Reading the interface of a minibinder against a phosphohexomutase domain

The starting design is a 72-residue helical minibinder modelled against an alpha-D-phosphohexomutase alpha/beta/alpha domain-containing protein from the Terrabacteria group. Every structure and binding outcome here is computed rather than measured.

Target sequence, possibly one domain of the protein: MLRGDILDKAFYELQNGSDIRGIALEGVQGQRVNLTGERVKAISKAFAVWLSKRAGKDITDLRISIGMDSRLSSPSIKKKASEGLIDSGCNVYDFAMASTPAMFMSTVTDGYKYDGAVMITASHLPYNRNGMKIFFS

Starting binder: MESFPEKFKKLSAKEKFSIFHSYAAGKVPKDSKAFKYVEKQVNNAEEYRVNIKQLLRVAIALINGTLDRDEI

Computed backbone of the complex, before any changes:
């Protein structure tokens, strides 16, 4: 375990299987926002770095699509995720509101073939939650 | 006769997205070739998902200034 065990634990609370999931809006008793803009930005920077190594491409050559669902917290989360990718030097293609199938298909469909895709969504979870589904080709 | 994957490949970006959005909304007939093609691609999506635990380790290392890019 890393020497930053407390920081590790806070980030690992966001793991939900193959997704990032967390609390994105205040207002539910006993639940604090843990999917913060800072953490979203850090996760997005991590994706840029990881993807650059995986794809064997300079990070400035990466083409990454991003989209969101209609939840209240989705625009601010998408903005922070986009900032993390852009700050890393990636080419970001904003699909605005899009579906999860569309975001996945953008990595494998001829004419798109992005190196990665980020979808801001929490599917059927309560209104105060959100998440990130992250794909690569 | 041209297969649906071949027809899909020739579609514009806008046309392709229309199909993806119709699929997500449940508006593509389930017995259509379009549905079957899109469904197969979406069902394979898990193979294209990033390992979240590994991603979080990289995020932590970036914040801490301890990332070794050779170990990614």
């Amino acid at each position: 375990m890393l020497r930053g065990d407390i920081l590790d634990k806070a980030f690992y609370e966001l793991q939900n299987g193959s997704d990032i999931r967390g609390i994105a809006l205040e207002g539910v008793q006993g639940q604090r926002v843990n999917l913060t803009g800072e953490r979203v930005k850090a996760i997005s920077k991590a994706f840029a770095v990881w993807l650059s190594k995986r794809a064997g491409k300079d990070i400035t050559d990466l083409r990454i699509s991003i989209g969101m669902d209609s939840r209240l917290s989705s625009p601010s989360i998408k903005k922070k995720a986009s900032e993390g990718l852009i700050d890393s030097g990636c080419n970001v293609y904003d699909f605005a509101m899009a579906s999860t199938p569309a975001m996945f298909m953008s990595t494998v469909t001829d004419g798109y073939k992005y190196d990665g895709a980020v979808m801001i969504t929490a599917s059927h979870l309560p209104y105060n939650r959100n998440g990130m589904k992250i794909f690569f080709s | 006769m041209e297969s649906f994957p071949e027809k899909f490949k020739k579609l514009s970006a806008k046309e392709k997205f229309s199909i993806f959005h119709s699929y997500a909304a449940g508006k593509v007939p389930k017995d259509s070739k379009a549905f079957k093609y899109v469904e197969k691609q979406v069902n394979n999506a898990e193979e294209y998902r990033v390992n979240i635990k590994q991603l979080l380790r990289v995020a932590i290392a970036l914040i801490n200034g301890t990332l070794d890019r050779d170990e990614i």

The binder's helix 2 lies against target Phe95, Ala102, Met105 and Tyr112, with helix 3 alongside. The following loop pairs its backbone with target Ile134 and Phe136, and helix 4 rests on a largely nonpolar surface including target Phe11, Ile43 and Ala46. Edits always refer to the binder. Each mutant is made from, and compared with, the best design so far, called the template.

What does p.Ile60Lys/p.Arg69Trp do? Binder Ile60, in helix 4, touches target Leu7, Asp8, Phe11 and Tyr12, while Arg69, in the binder's tail, meets target Val49.

Result: Predicted binding is essentially unchanged, and the template stays. Lys60 retains only target Leu7, and Trp69 lies against target Lys53, adding a backbone hydrogen bond. Either both edits matter little or their effects cancel.

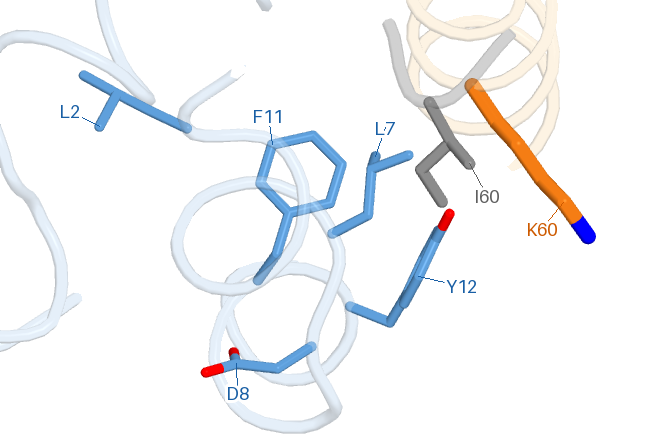
The p.Ile60Lys edit, with the old side chain gray, the new one orange, and target residues including Leu7, Phe11 and Tyr12 blue. Throughout, dashed lines are the polar contacts of just the one model drawn; the discussion ignores those that don't recur across predictions.

How does p.His21Leu/p.Arg69Asn fare? Binder His21, in helix 2, rests against target Ala98, and binder Arg69 against target Val49.

Result: Computed binding goes down. Leu21 only grazes target Ser99 and Ala102, Asn69 makes a backbone hydrogen bond to target Lys53, and binder Gln54 loses its hydrogen bond to target Trp50. Leucine may be a poor neighbour for the serine, though neither edit is tested alone.

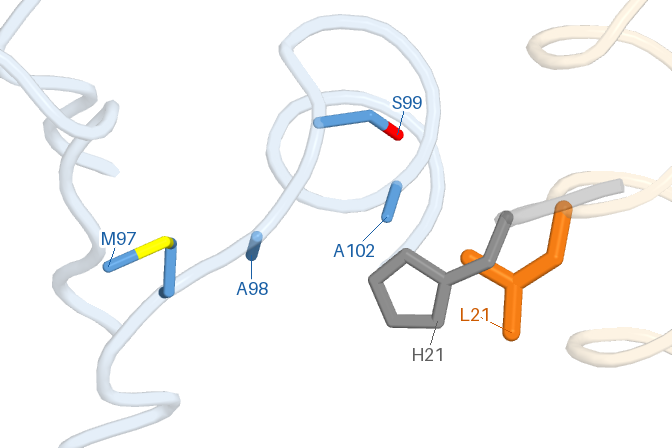
The p.His21Leu edit beside target Met97, Ala98, Ser99 and Ala102.

What follows from p.Phe17His/p.Tyr48Glu? In helix 2, binder Phe17 touches target Phe95 and Tyr112. In the loop, binder Tyr48 contacts target Phe104, Val108, Phe136 and Ser137, pairing backbones with Phe136.

Result: The modelled interface improves greatly, and this mutant becomes the template. His17 keeps both aromatic partners and adds target Ala102, while Glu48 keeps only target Phe136, backbone bond included. Binder Val42 and Ala45 now reach target Met105. Smaller side chains may let this region settle differently, but the credit cannot be divided between the edits.

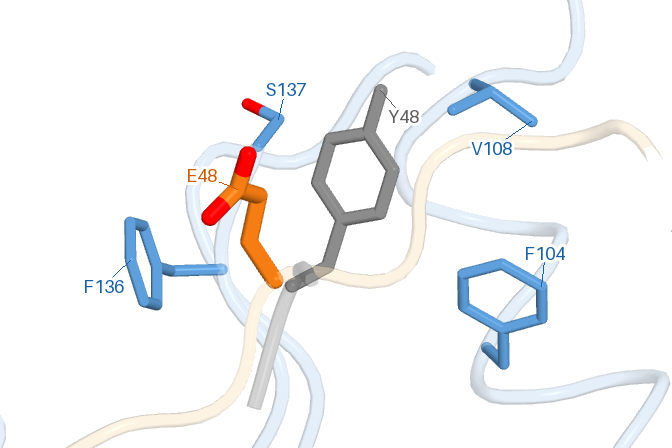
The p.Tyr48Glu edit with target Phe104, Val108, Phe136 and Ser137.

How does helix 4 respond to p.Ile52Tyr/p.Leu55Trp? Binder Ile52 sits among target Gln15, Ser18, Asp19 and Ile20, and binder Leu55 against target Ile43, Ala46 and Phe47.

Result: Predicted binding is sharply reduced. The binder cannot be placed reliably, so its new contacts are unknown. One or both aromatic rings are probably too bulky for sites that held aliphatic side chains.

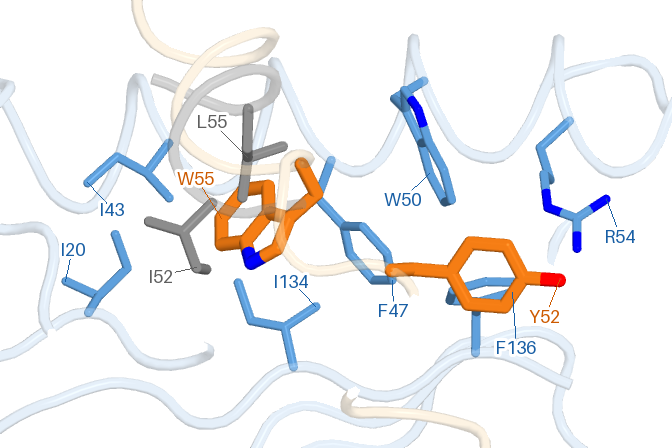
The p.Ile52Tyr/p.Leu55Trp mutant laid onto the template's pose, near target Ile20, Ile43, Phe47 and Trp50.

What is the effect of p.His17Gln/p.Glu46Tyr? Binder His17 touches target Phe95, Ala102 and Tyr112, whereas Glu46, in the binder's loop, only brushes target Phe104.

Result: The pair is predicted to destabilize the complex strongly. Gln17 keeps those neighbours and hydrogen-bonds to the target Ala102 backbone, while Tyr46 remains at the fringe of target Phe104. Binder Glu48 trades its backbone pairing for a salt bridge with target Arg54. A ring at 17 may suit the aromatic neighbours better, although the tyrosine could also be responsible.

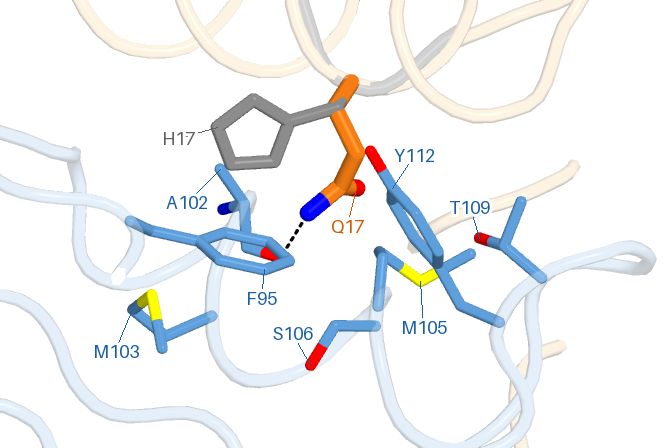
The p.His17Gln edit among target Phe95, Ala102 and Tyr112.

What happens with p.Ala13Met/p.Leu56Val? Binder Ala13, in helix 2, meets target Gly111 and Tyr112. Binder Leu56, in helix 4, spans target Phe11, Tyr12, Gln15, Ile20 and Ile43.

Result: Computed binding goes down steeply. Met13 lies against target Phe95 and Tyr112, while Val56 no longer reaches either target isoleucine. The shorter side chain plausibly leaves a hydrophobic hollow underfilled, and added bulk at 13 may contribute.

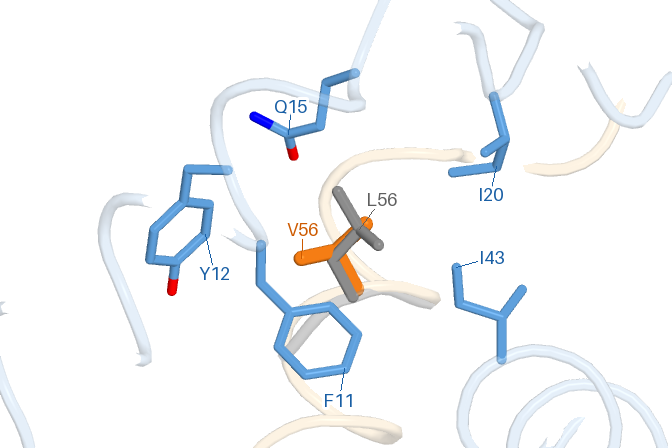
The p.Leu56Val edit with target Phe11, Tyr12, Gln15, Ile20 and Ile43.

How does p.Phe20Leu/p.Ala45Ile compare with the template? Binder Phe20, in helix 2, covers target Ala102 and Met105, and Ala45, in the binder's loop, touches target Phe104 and Met105.

Result: The modelled interface deteriorates markedly. Leu20 keeps both partners, Ile45 exchanges target Met105 for Val108, and binder His17 loses target Tyr112. Leucine may cover this helix less fully than a flat ring, or the branched isoleucine may displace the loop.

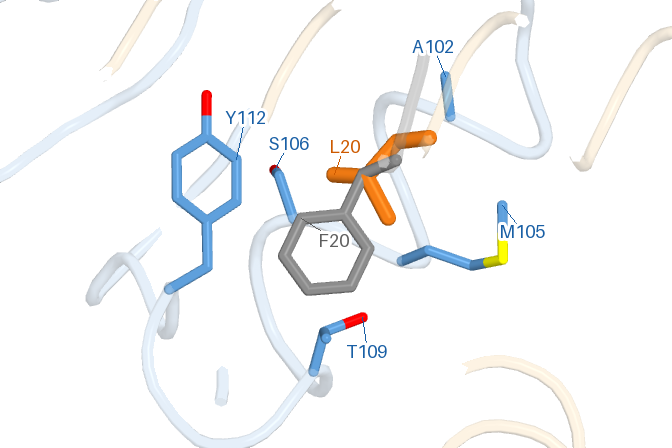
The p.Phe20Leu edit near target Ala102 and Met105, with the old binder laid onto the new pose.

What comes of p.Ala13Pro/p.Ala59Pro? Binder Ala13 contacts target Gly111 and Tyr112, and binder Ala59, in helix 4, nestles against target Phe11, Ala42 and Ile43.

Result: Predicted binding is greatly reduced. Pro13 keeps its neighbours, but Pro59 touches only target Ala46, and binder Arg49 loses hydrogen bonds to the backbone of target Ser18 and Ile134. Proline lacks the amide hydrogen a helix relies on, so distortion of helix 4 is a reasonable suspicion.

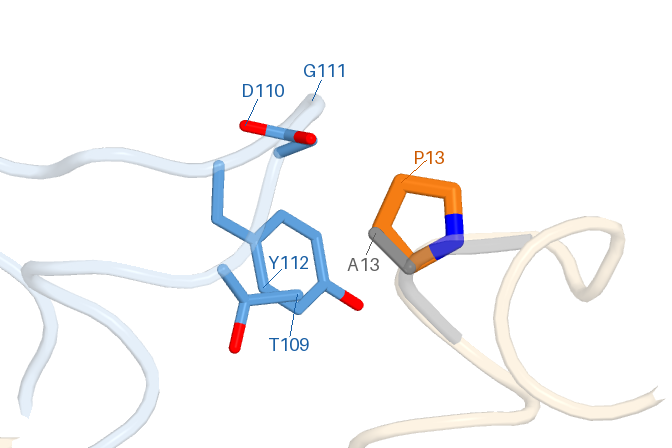
The p.Ala13Pro edit beside target Thr109, Asp110, Gly111 and Tyr112.

What does p.His21Asp/p.Glu47Lys do? In the template, binder His21 touches target Ala98 and hydrogen-bonds to target Ser99. Glu47, in the binder's loop, lies against target Phe104 and Phe135.

Result: Computed binding goes up, and both edits join the template. Asp21 hydrogen-bonds to both the backbone and side chain of target Ser99, while Lys47 retains target Phe104. Binder Arg49 is also no longer close to the similarly charged target Lys133. A carboxylate suits the serine's hydrogen-bond donors, which may explain the gain, though either edit could contribute.

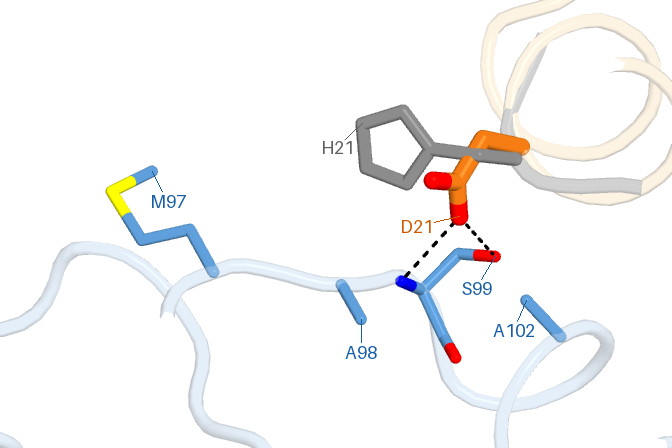
The p.His21Asp edit with target Met97, Ala98, Ser99 and Ala102.

How does p.Val50Leu/p.Ile63Tyr fare? Val50, in the binder's loop, touches target Trp50 and Ile134, and binder Ile63, in helix 4, meets target Phe11 and Ala42.

Result: Predicted binding is about unchanged, so neither edit is kept. Both new residues hold the same partners, and Tyr63 adds target Glu38. Binder Glu48 swaps its backbone pairing for a salt bridge with target Arg54. These two sites appear to have room for somewhat larger side chains.

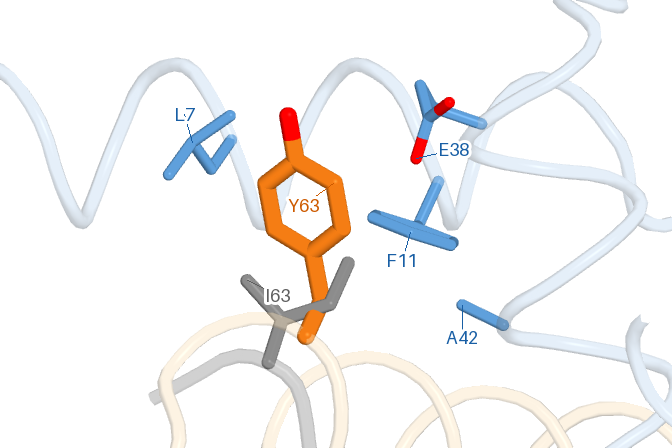
The p.Ile63Tyr edit near target Leu7, Phe11, Glu38 and Ala42.

What follows from p.Glu48Thr/p.Leu55Lys? Binder Glu48 pairs backbones with target Phe136, and binder Leu55 sits against target Ile43, Ala46 and Phe47.

Result: The modelled interface deteriorates severely. The binder shifts, Thr48 has no consistent partner, and Lys55 abandons the leucine's site for target Trp50. Binder Arg49 also loses target Ser18. The cost of burying a charge among nonpolar residues is the likeliest cause.

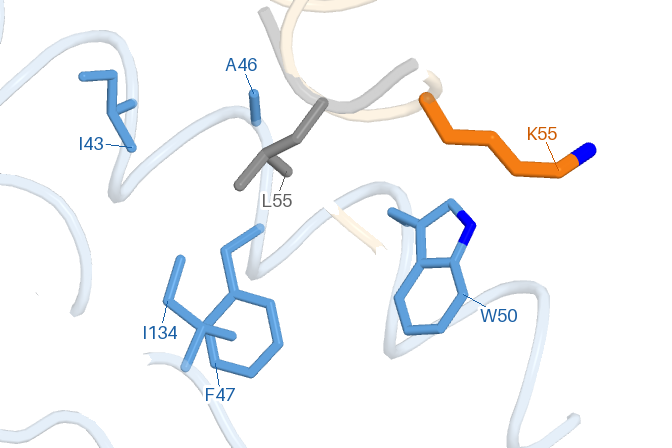
The p.Leu55Lys edit with target Ile43, Ala46, Phe47 and Trp50.

What happens with p.Glu48Gly/p.Lys53Thr? Binder Glu48 both touches and pairs with target Phe136, while binder Lys53, in helix 4, leans on target Tyr12.

Result: Computed binding stays roughly level, and the template is retained. Gly48 preserves the backbone bond, and Thr53 hydrogen-bonds to target Gln15. Since glycine has no side chain, the glutamate's charge seems dispensable, unless the threonine compensates for it.

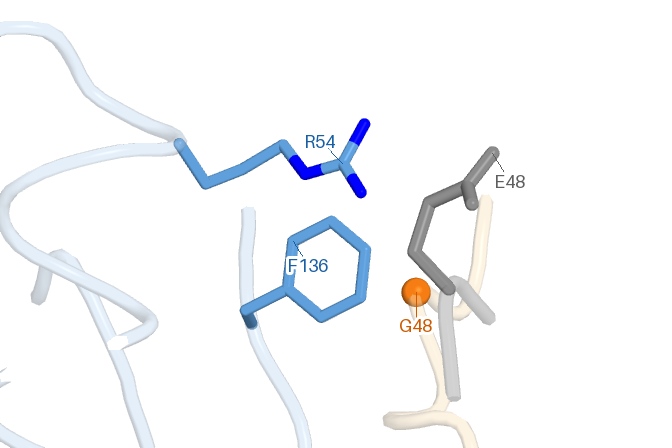
The p.Glu48Gly edit beside target Arg54 and Phe136.

What is the effect of p.Val42Trp/p.Lys53Asn? Binder Val42, in helix 3, contacts target Phe104 and Met105, and binder Lys53 contacts target Tyr12.

Result: This mutant is predicted to destabilize the complex substantially. Trp42 adds target Pro101, while Asn53 scarcely reaches target Tyr12 and Gln15. Binder helix 2 loses contacts with target Thr109 and Gly111, suggesting that the large indole may push neighbouring parts of the binder out of position.

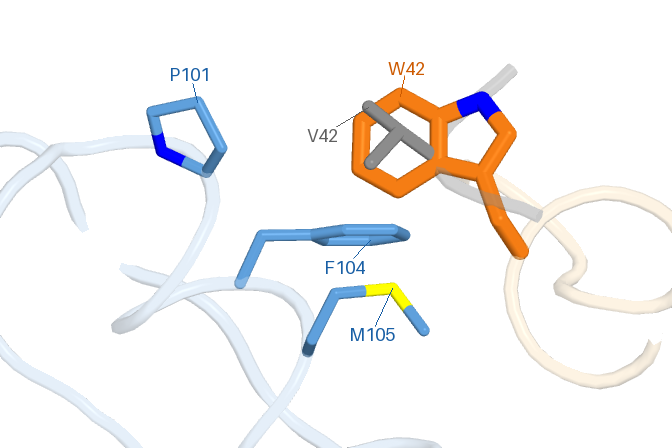
The p.Val42Trp edit against target Pro101, Phe104 and Met105.

How does p.Ala13Arg/p.Leu55Met compare? Binder Ala13 lies against target Gly111 and Tyr112, and binder Leu55 against target Ile43, Ala46 and Phe47.

Result: Computed binding goes down sharply, and no dependable arrangement of the complex emerges. Arginine may crowd the target loop, or flexible methionine may fit less snugly than leucine. There are no contacts to decide between these ideas.

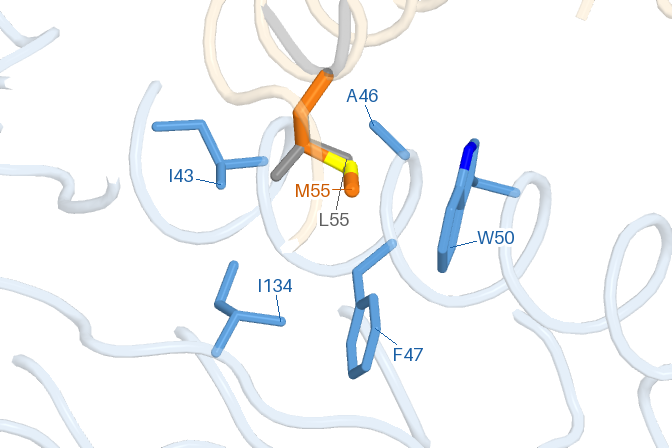
The p.Leu55Met edit among target Ile43, Ala46, Phe47 and Trp50.

How does helix 2 respond to p.Ala13Glu/p.Lys14Glu? Binder Ala13 touches target Gly111 and Tyr112, and binder Lys14 just skims that tyrosine.

Result: Predicted binding is much reduced. Glu13 contacts target Tyr112 and Tyr114, hydrogen-bonding to the latter, while Glu14 finds no lasting partner. Binder Lys16 loses target Thr109, and binder Leu55 loses target Ile43. Extra bulk or negative charge here may disturb how the whole binder sits.

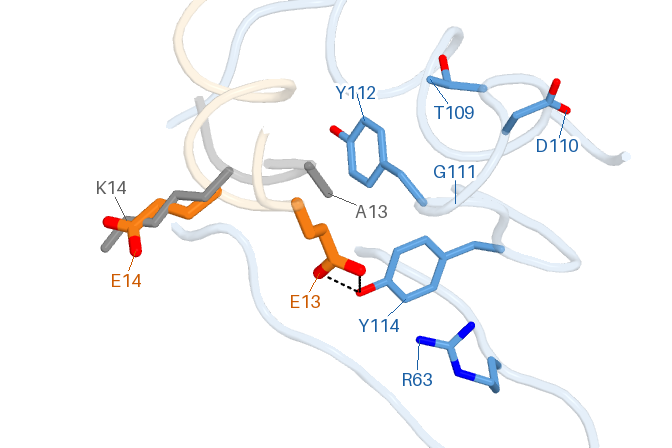
The p.Ala13Glu/p.Lys14Glu edits near target Asp110, Gly111, Tyr112 and Tyr114.

What comes of p.Lys16Phe/p.Glu48Asp? Binder Lys16, in helix 2, rests on target Thr109, and binder Glu48 pairs with target Phe136.

Result: The modelled interface deteriorates greatly. Phe16 reaches target Phe95, Ala102, Met105, Ser106, Thr109 and Tyr112, but binder Ala13 and His17 both lose that tyrosine. Asp48 touches target Phe136 without the backbone bond. The new ring may gain its contacts by displacing its neighbours.

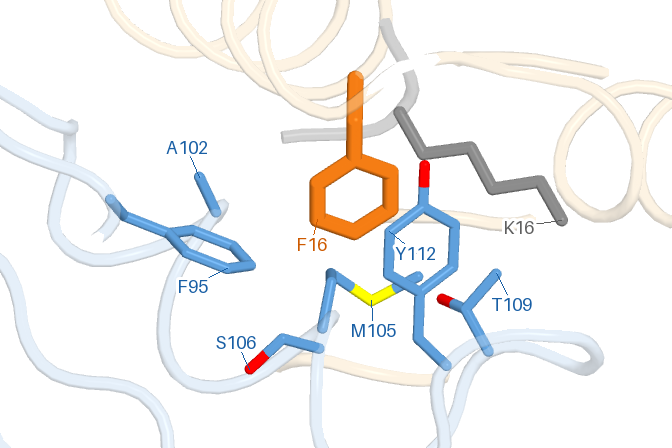
The p.Lys16Phe edit near target Phe95, Met105, Thr109 and Tyr112, with the old binder laid onto the new pose.

What does p.Phe20Ile/p.Asp21Ile do? Binder Phe20 covers target Ala102 and Met105, and binder Asp21 hydrogen-bonds to target Ser99.

Result: Computed binding goes down a long way. The isoleucine at 20 keeps both partners, but the one at 21 merely brushes target Ala102. Its side chain cannot hydrogen-bond to the serine, a likely cost that echoes the leucine tried there. Losing the ring at 20 may also matter.

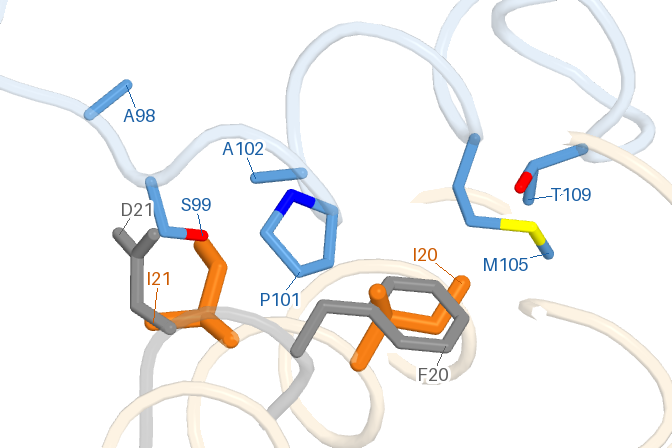
The p.Phe20Ile/p.Asp21Ile edits with target Ser99, Ala102 and Met105.

How does p.Arg49Met/p.Ala59Glu fare? Arg49, in the binder's loop, forms a salt bridge with target Asp19, hydrogen-bonds to the backbone of target Ser18 and Ile134, and touches target Phe135. Binder Ala59 faces target Phe11, Ala42 and Ile43.

Result: The edits are predicted to destabilize the complex severely, leaving the binder's placement uncertain. Methionine cannot reproduce arginine's polar bonds, and glutamate brings bulk and charge to a tight nonpolar site, so either could be enough.

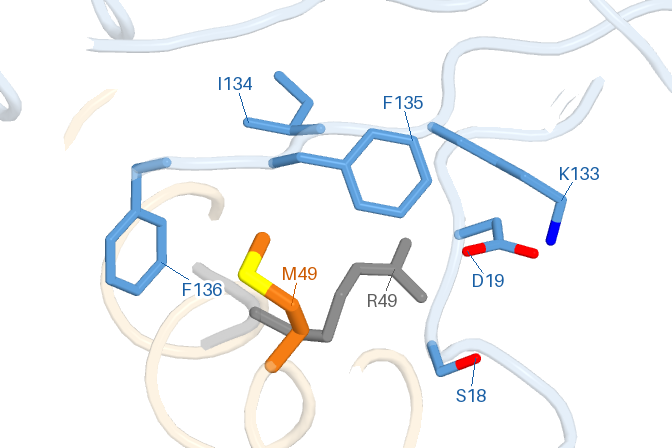
The p.Arg49Met edit beside target Ser18, Asp19, Ile134 and Phe135.

What happens with p.Phe20Asn/p.Ile60Arg? Binder Phe20 lies on target Ala102 and Met105, and binder Ile60 on target Asp8, Phe11 and Tyr12.

Result: Predicted binding is heavily reduced, with no trustworthy model of the contacts. Lysine at 60 was tolerated in an earlier pair, so suspicion falls more on the small, polar asparagine replacing a hydrophobic ring, though arginine is not cleared.

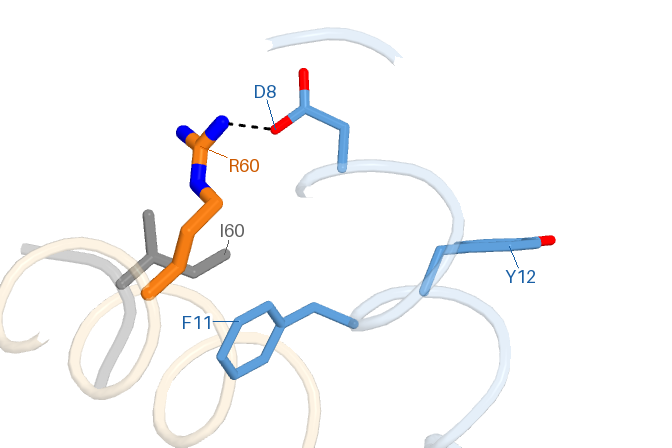
The p.Ile60Arg edit with target Asp8, Phe11 and Tyr12.

The best design overall carries p.Phe17His/p.His21Asp/p.Glu47Lys/p.Tyr48Glu. Its predicted binding is greatly improved over the start, and its interface is modelled with confidence.

Final binder: MESFPEKFKKLSAKEKHSIFDSYAAGKVPKDSKAFKYVEKQVNNAEKERVNIKQLLRVAIALINGTLDRDEI

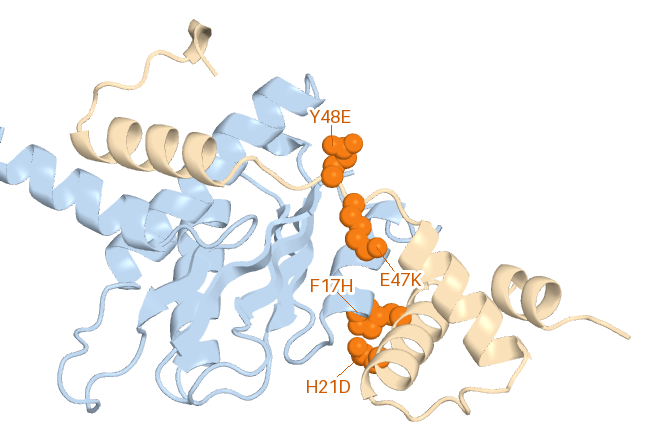
The whole final complex, with the target pale blue, the binder pale orange and side chains that differ from the start as orange spheres.

Because the edits came in pairs, preferences at single positions remain inferences. On binder helix 4, the predictions favor closely fitted aliphatic residues: Ile52, Leu55 and Leu56, with a small Ala59, against the surface around target Phe11, Ile20, Ile43 and Phe47. In the binder's loop, they favor Arg49 for its bonds to target Ser18, Asp19 and Ile134. Position 48 pairs with target Phe136 through its backbone, and glutamate or glycine can serve there.

On binder helix 2, the predictions favor a small Ala13 beside target Tyr112, histidine at 17, an aromatic Phe20 over target Ala102 and Met105, and a hydrogen-bond acceptor such as Asp21 facing target Ser99. Binder positions 50 and 63 appear more forgiving. The predictions argue against large rings at binder positions 16, 42, 52 and 55, replacing the alanine at 13, nonpolar residues at 21, shortening 56, charge at 55 or 59, and proline at 59. Extra contacts at one residue are a poor guide to predicted binding when its neighbours lose theirs.